Client: The target is a DUF2786 domain-containing protein from Faecalibacterium.

Target sequence: MDYKDKIRKLLALAKSPEPEEAKLALLKARKLMAEHKLTERDLDEHDTTVIQQEIDETFSKKANSLMAPLSSIIGENYCCAAYRCKRGAKTTVWRVGFIGLKDDFEICVKIFQYAVRCVKSEQKKLRKQHRDYYTPQEIAKICDSYGYGFARGVYEAFTRQNEENQEYGLVLKVPKEAKDELEKMGPPKEFKKTPQPKTVGELDAAWRGVEDGRKFDPSNKLKEKKQEA

Starting binder: SLQEKQDKLLREFNVTASAIDALLRAETGDDSERPASVRAGAGSGDFWYYYSRYGDDPEFIAALQDAHRRYMEILAAQ

Predicted starting complex, target first:
Amino acid sequence: MDYKDKIRKLLALAKSPEPEEAKLALLKARKLMAEHKLTERDLDEHDTTVIQQEIDETFSKKANSLMAPLSSIIGENYCCAAYRCKRGAKTTVWRVGFIGLKDDFEICVKIFQYAVRCVKSEQKKLRKQHRDYYTPQEIAKICDSYGYGFARGVYEAFTRQNEENQEYGLVLKVPKEAKDELEKMGPPKEFKKTPQPKTVGELDAAWRGVEDGRKFDPSNKLKEKKQEA
Amino acid sequence: SLQEKQDKLLREFNVTASAIDALLRAETGDDSERPASVRAGAGSGDFWYYYSRYGDDPEFIAALQDAHRRYMEILAAQ
């Protein structure tokens, strides 16, 4: 079975959009991609066709600000450069795009879209849980805190995977061809938002996001104090 | 009212945040006053600062998990 088919099957088997399942699927998919690239490392013939496309994921300072950090984290860990852009100077809406070699691009986009669906599913639960305690504007900030926390947790999980599998980190890099195309674009670089929690709901959501990203470290199952009880 | 429910949640969280600060002081042996760590737990703008410093500390993580459990219990009790 081709590694892309294995990754496609892995994502299809994750029927529930649970954040824990998303993290596991992301890490397993990354492992499969790395194993493939290690196998091909000594071969001379590679398709270097570069794909650059924006995808149907949008965000703004008011909504879905997680898209900026999450796209960078996933792009870098699936061999693609990520970028964000506005369609025009007057719009406040940003879009996500990726640049990568053809096979890398296809995998990266599927993985990113899956992760986004899982985050949005959890944000829907958060909205329901908080609707009697907060205004819609406050709930939007709670959801932003969750998304940012999730991106942080996923980054930490990839970092641990690289430490445990240093050769994987060597082959899962943004290729020069994609970096060169990114430099030619000169994209807007001013989307910066770190949602700092300012209410108890925002703080809880930030931690819930981080916890969803952290708790699938297999090496830590015996280190969890509540699991030892 | 909405404001009353928010105020109740803040009071319950402030109790939990004080427990987190006590754990951090006991763990580090640090006698410095660190109300910012408690305020970060209570919605201060410093949460990501304290997470970066203490996010690998098992007692800090356990305290955040306990705070989350209590928060969800308060929400579910309504």
């Amino acid at each position: 079975m081709d590694y892309k088919d294995k990754i496609r099957k892995l994502l299809a088997l994750a029927k529930s959009p649970e954040p824990e399942e998303a993290k596991l699927a992301l890490l397993k998919a990354r492992k499969l991609m790395a194993e493939h690239k290690l196998t091909e490392r000594d071969l001379d013939e590679h398709d270097t066709t570069v794909i650059q496309q924006e995808i149907d994921e949008t965000f703004s300072k008011k909504a879905n600000s997680l898209m900026a950090p999450l796209s960078s984290i996933i792009g870098e860990n699936y061999c693609c450069a990520a970028y964000r852009c506005k369609r025009g100077a007057k719009t406040t809406v940003w879009r996500v795009g990726f640049i990568g070699l053809k096979d890398d691009f296809e995998i990266c986009v599927k993985i990113f879209q899956y992760a986004v669906r899982c985050v949005k599913s959890e944000q829907k639960k958060l909205r329901k849980q908080h609707r009697d305690y907060y205004t819609p504007q406050e709930i939007a900030k709670i959801c932003d805190s969750y998304g940012y926390g999730f991106a942080r947790g996923v980054y930490e999980a990839f970092t641990r995977q690289n430490e445990e599998n240093q050769e994987y980190g060597l082959v899962l890099k943004v290729p020069k061809e994609a970096k060169d195309e990114l430099e030619k674009m000169g994209p807007p670089k001013e989307f910066k938002k770190t949602p700092q929690p300012k209410t108890v709901g925002e703080l809880d959501a930030a931690w819930r996001g981080v916890e969803d990203g952290r708790k699938f470290d297999p090496s830590n199952k015996l280190k969890e104090k509540k699991q030892e009880a | 009212s909405l404001q009353e429910k928010q105020d109740k949640l803040l009071r319950e969280f402030n109790v939990t945040a004080s427990a987190i600060d006590a754990l951090l002081r006991a763990e580090t042996g640090d006698d410095s006053e660190r109300p910012a760590s408690v305020r970060a737990g209570a919605g201060s703008g410093d949460f990501w600062y304290y997470y970066s410093r203490y996010g690998d500390d098992p007692e800090f993580i356990a305290a955040l998990q306990d705070a989350h459990r209590r928060y969800m219990e308060i929400l579910a009790a309504q």

Consultant: All structures and outcomes here are computed predictions, untested by experiment.

Client: How does changing binder histidine 68 to tyrosine affect binding?

Consultant: Negatively, and the predicted loss is large. His68 hydrogen-bonds to target Asp204 and lies against Trp207 and Arg208. The variant cannot be placed reliably, so I can only infer that the larger ring fits this spot poorly.

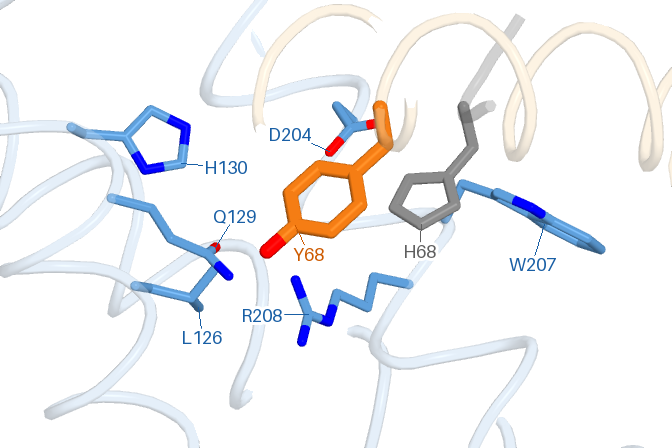
Histidine 68 (gray) to tyrosine (orange), overlaid on the earlier pose, with target residues including Asp204, Trp207 and Arg208 in blue. Each close-up shows one of several predicted models, with close polar atoms joined by dashes; the text counts only contacts that most of the models share.

Client: Which binds more tightly, glutamine 65 to tyrosine or the reference, our best design so far?

Consultant: The reference, as modelled. Gln65 rests on target Trp207 and hydrogen-bonds to Glu211. Tyrosine may not reproduce that arrangement, though its pose is too uncertain to tell.

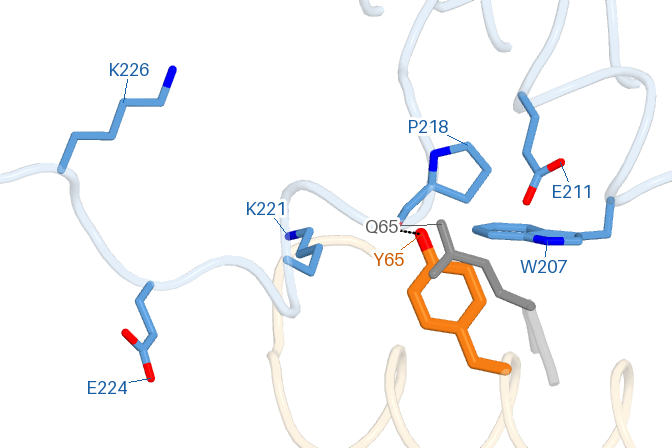
Glutamine 65 to tyrosine, with target residues including Trp207 and Glu211.

Client: Could glycine 45 to histidine boost affinity?

Consultant: No, predicted binding stays level. This loop glycine only grazes target Gln196 and Pro197, and histidine merely brushes Pro197.

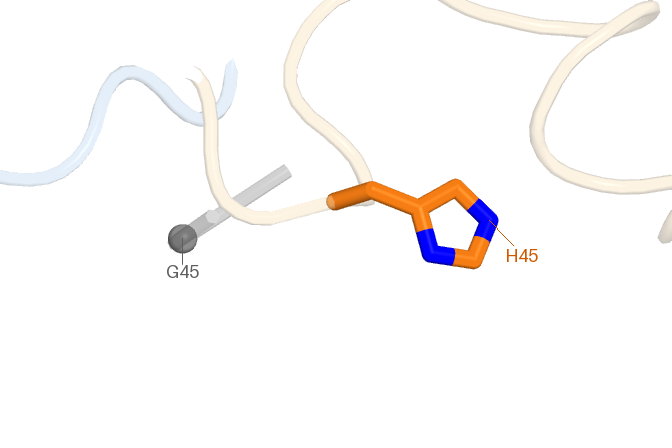
Glycine 45 to histidine, with the earlier binder overlaid on the new pose.

Client: How does a design combining glycine 43 to threonine, tyrosine 51 to valine and glycine 55 to aspartate bind?

Consultant: Far more weakly than the reference, by prediction, and without a dependable pose. Tyr51 hydrogen-bonds to target Glu156 and Arg214 and contacts Arg152 and Val210, while the glycines contribute little contact. Valine lacks tyrosine's reach and hydroxyl, but replacing the glycines could also strain the loops.

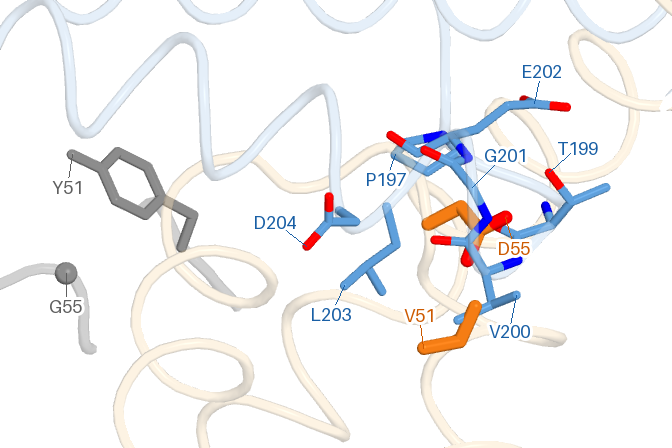
Tyrosine 51 to valine and glycine 55 to aspartate, overlaid on the earlier pose, with target residues including Pro197, Val200 and Leu203.

Client: Is glycine 41 to methionine, with phenylalanine 47 to glutamine and proline 58 to methionine, a gain-of-binding design?

Consultant: No, it is expected to lose heavily, and its placement is unresolved. Phe47 sits against target Pro197, Leu203 and Ala206, a nonpolar patch that probably suits glutamine poorly. The other two positions had little or no contact, but the effects cannot be separated.

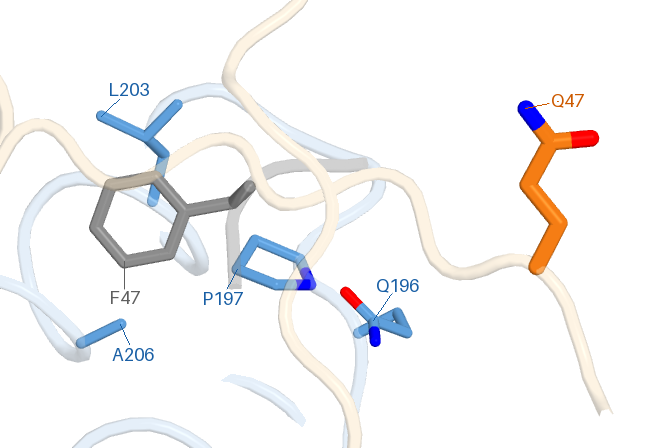
Phenylalanine 47 to glutamine, overlaid on the earlier pose, with target Gln196, Pro197, Leu203 and Ala206.

Client: What is the joint effect of leucine 10 to methionine, phenylalanine 13 to tyrosine and isoleucine 74 to leucine?

Consultant: Neutral, the predictions say. Either ring at position 13 meets target Val200 and Leu203, while binder positions 10 and 74 still only skim the surface.

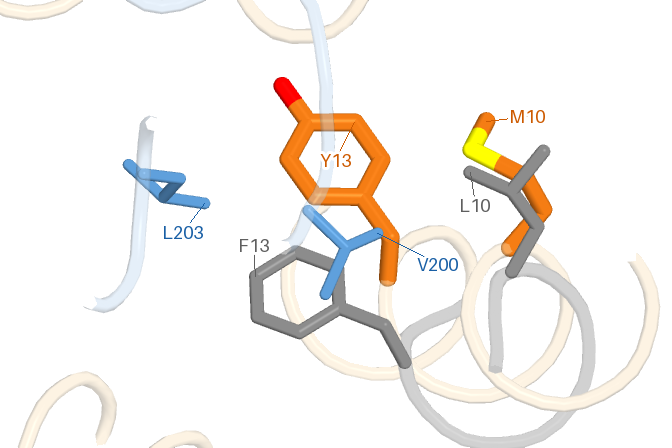
Phenylalanine 13 to tyrosine and leucine 10 to methionine, with target Val200 and Leu203.

Client: Which binds more tightly, the reference or a design with leucine 2 to isoleucine, glycine 43 to aspartate and leucine 64 to phenylalanine?

Consultant: Neither; they are modelled as about equivalent. Ile2 keeps target Tyr134 but drops Tyr133, position 43 still has no lasting contact, and Phe64 covers target Trp207 as leucine did. The starting binder remains the reference.

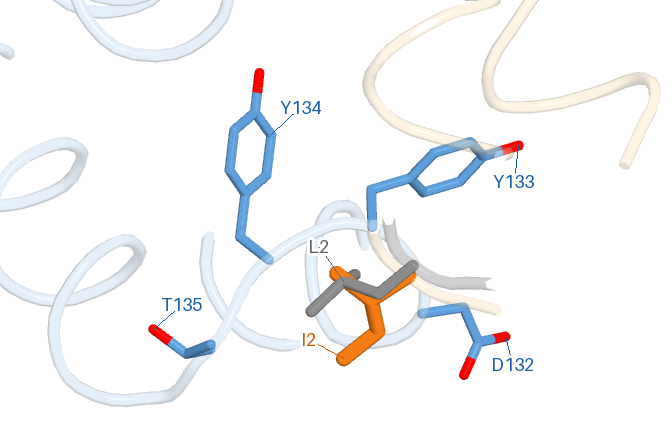
Leucine 2 to isoleucine, with target residues including Tyr133 and Tyr134.

Client: Could aspartate 7 to asparagine, serine 52 to aspartate and alanine 67 to leucine together boost affinity?

Consultant: Yes, the predicted boost is large, and this becomes the reference. Ser52's hydrogen bond to target Arg152 becomes a salt bridge from Asp52. Leu67 reaches target Leu203, where alanine had no stable contact, while position 7 stays off the interface. Charge pairing and added nonpolar contact plausibly both help, but neither is tested alone.

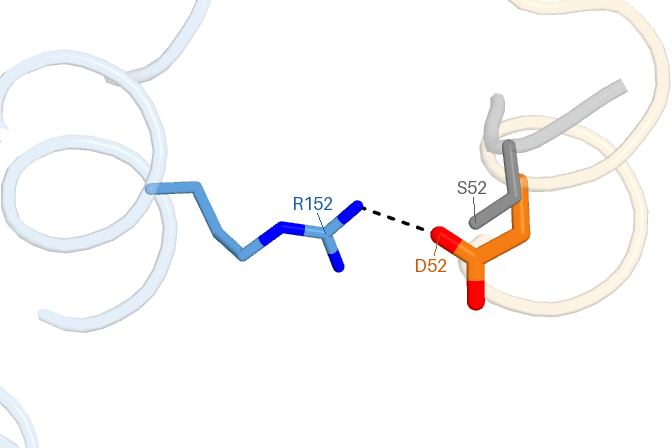
Serine 52 to aspartate, with target Arg152.

Client: How does glutamine 65 to arginine bind by comparison?

Consultant: More weakly than the new reference, as computed. Arginine keeps the contact with target Trp207 and adds salt bridges to Glu211 and Asp217, so the contacts do not explain the loss.

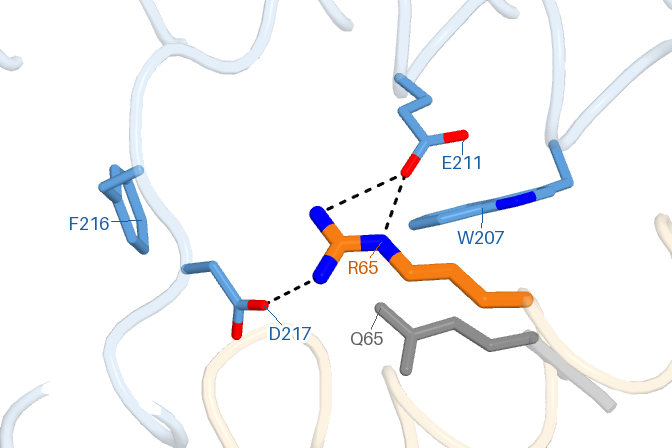
Glutamine 65 to arginine, with target Trp207, Glu211, Phe216 and Asp217.

Client: Should alanine 19 to glutamate count as a gain of binding?

Consultant: No, it is a predicted loss. Neither residue holds a target contact. Binder Tyr51 stops packing against target Arg214, suggesting an indirect effect.

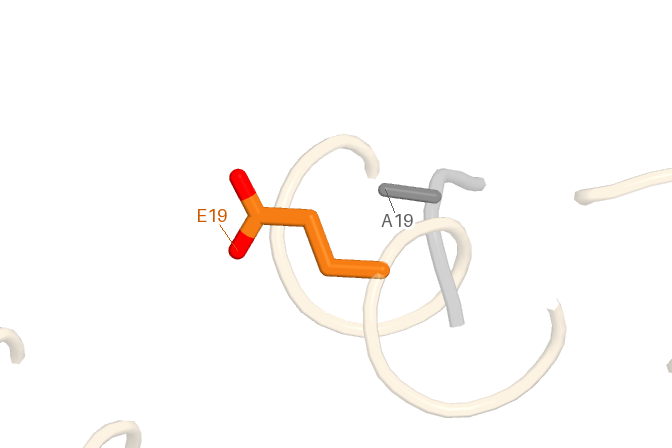
Alanine 19 to glutamate, with no target residue near enough to show.

Client: What is the effect of tryptophan 48 to glutamine?

Consultant: Negative, and strongly so in the predictions. Trp48 nestles among target Tyr148, Gly149, Arg152, Gln196, Ala206 and Val210, and hydrogen-bonds to the Pro195 backbone. Glutamine offers only a hydrogen bond to Arg152. The binder shifts, and its Asp56 loses a salt bridge to target Arg214. This pocket appears to need a large ring.

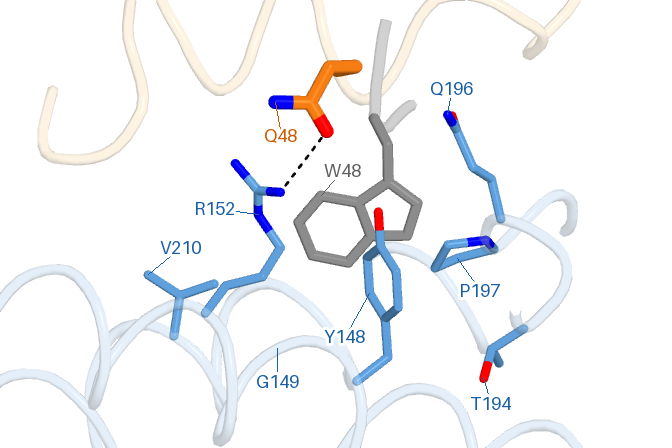
Tryptophan 48 to glutamine, with target residues including Tyr148, Arg152 and Val210.

Client: Which binds more tightly, phenylalanine 13 to tyrosine on its own or the reference?

Consultant: The reference is predicted to. Tyrosine keeps target Val200 and Leu203 and adds Thr199, while binder Tyr51 loses its packing against target Arg214. The cause is unclear: this substitution was part of a neutral combination earlier, so the surrounding sequence may matter.

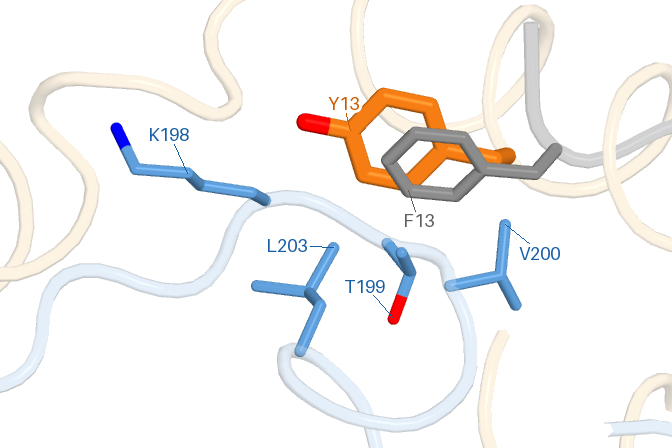
Phenylalanine 13 to tyrosine, with target Lys198, Thr199, Val200 and Leu203.

Client: Could leucine 2 to lysine strengthen binding?

Consultant: No, it is expected to reduce it. Both residues lie against target Asp132, and lysine adds a hydrogen bond to the Arg131 backbone. Binder Tyr51 again loses packing against target Arg214, but nothing local explains the decline.

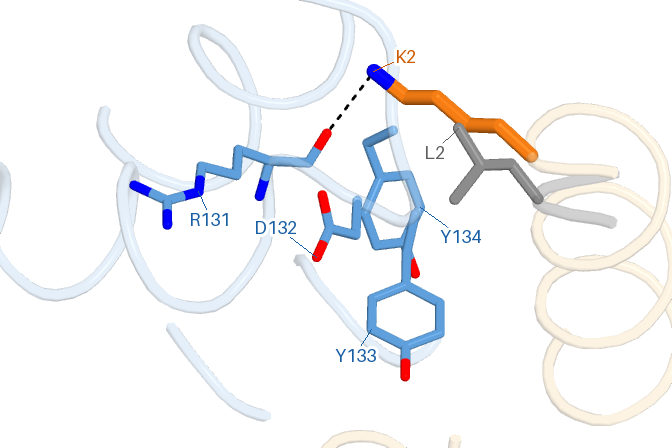
Leucine 2 to lysine, with target residues including Arg131 and Asp132.

Client: How does isoleucine 61 to glutamine compare?

Consultant: It is predicted to bind more tightly and becomes the reference. Isoleucine leaned on target Trp207, whereas glutamine just grazes Arg214. Binder Leu67 gains contact with target Asp204, but other contacts go, including Tyr51's packing against target Arg214, so losing that is not always harmful. A polar residue may suit this edge, though the contacts give no clear reason.

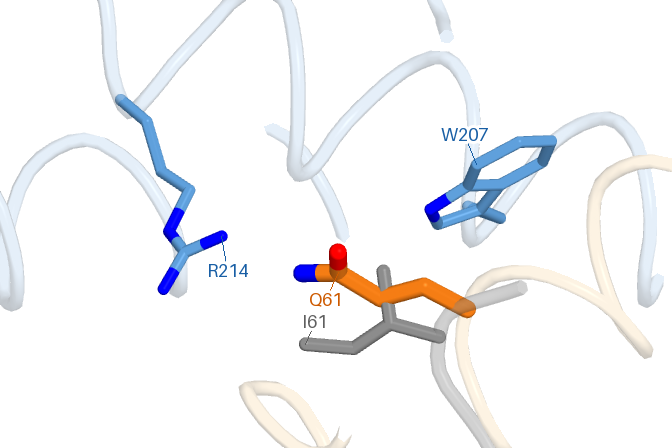
Isoleucine 61 to glutamine, with target Trp207 and Arg214.

Client: Is leucine 10 to asparagine a gain-of-binding substitution?

Consultant: No, computed binding falls sharply. Leu10 rests against target Thr199, while asparagine holds no contact. Some neighbours gain contacts, but binder Gln6 loses its hydrogen bond to target Tyr134. Asparagine is polar and a poor helix former, so it may unsettle the first helix.

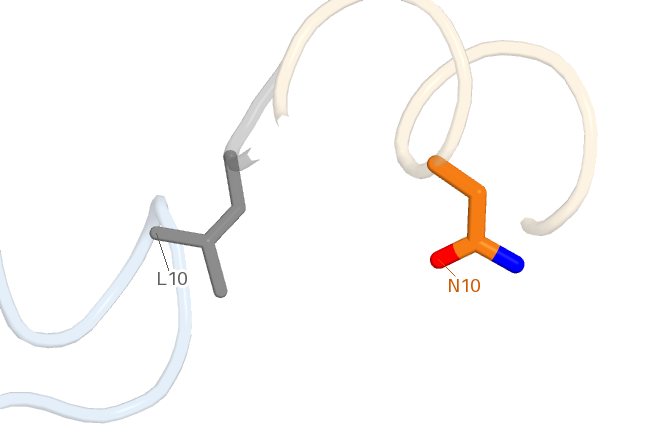
Leucine 10 to asparagine, with the earlier binder overlaid on the new pose.

Client: What is the effect of tryptophan 48 to tyrosine?

Consultant: Neutral, as modelled, so the reference stands. Tyrosine gives up target Ala206 and Val210 but keeps Arg152, Thr194, Gln196 and Pro197, and hydrogen-bonds to the backbone of Gly149 instead of Pro195. Another aromatic ring apparently serves where glutamine could not.

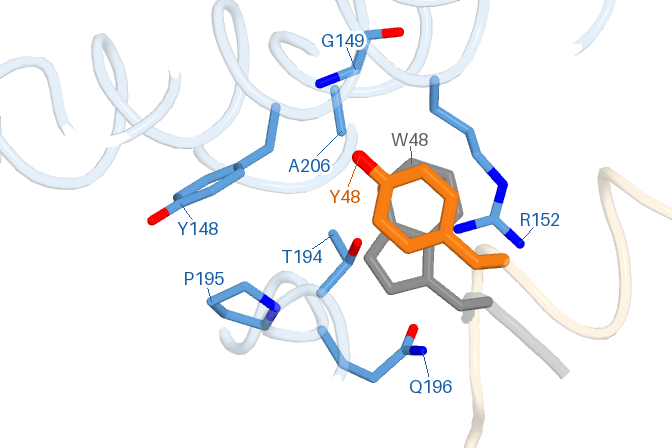
Tryptophan 48 to tyrosine, with target residues including Gly149, Arg152 and Pro195.

Client: Which design is best overall?

Consultant: The one carrying aspartate 7 to asparagine, serine 52 to aspartate, isoleucine 61 to glutamine and alanine 67 to leucine. It is predicted to bind far better than the start, with a confidently modelled interface.

Its sequence: SLQEKQNKLLREFNVTASAIDALLRAETGDDSERPASVRAGAGSGDFWYYYDRYGDDPEFQAALQDLHRRYMEILAAQ

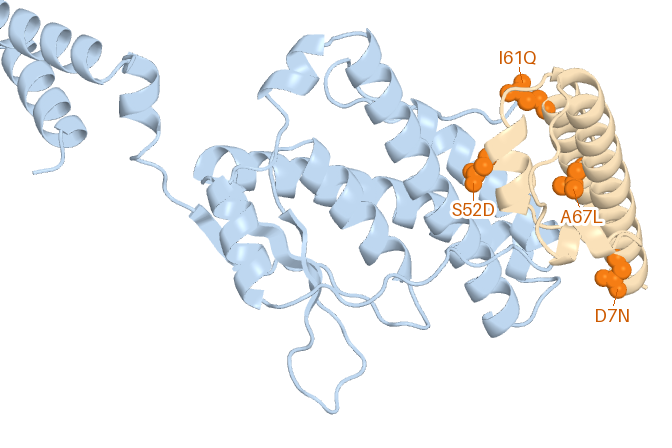
The final complex, with the target pale blue, the binder pale orange and the substituted side chains as orange spheres.

Client: What does this target want from a binder?

Consultant: On the binder's third helix, the predictions favor tryptophan or tyrosine at 48, in the pocket beside target Arg152 and Gln196. They also favor Phe47 against target Pro197 and Leu203, Tyr51 bonding to target Glu156, and Asp52 pairing with target Arg152, although these were changed only in combinations.

On the fourth helix, they favor His68 bonding to target Asp204, leucine or phenylalanine at 64 against target Trp207, glutamine at 61 and 65, and probably Leu67 against target Leu203. On the first, they favor nonpolar Leu10 and Phe13 along target Thr199 to Leu203.

They weigh most against glutamine at 48, asparagine at 10 and tyrosine at 68. They also disfavor tyrosine at 65, tyrosine alone at 13, and the charges tried at 2, 19 and 65, even where new salt bridges form.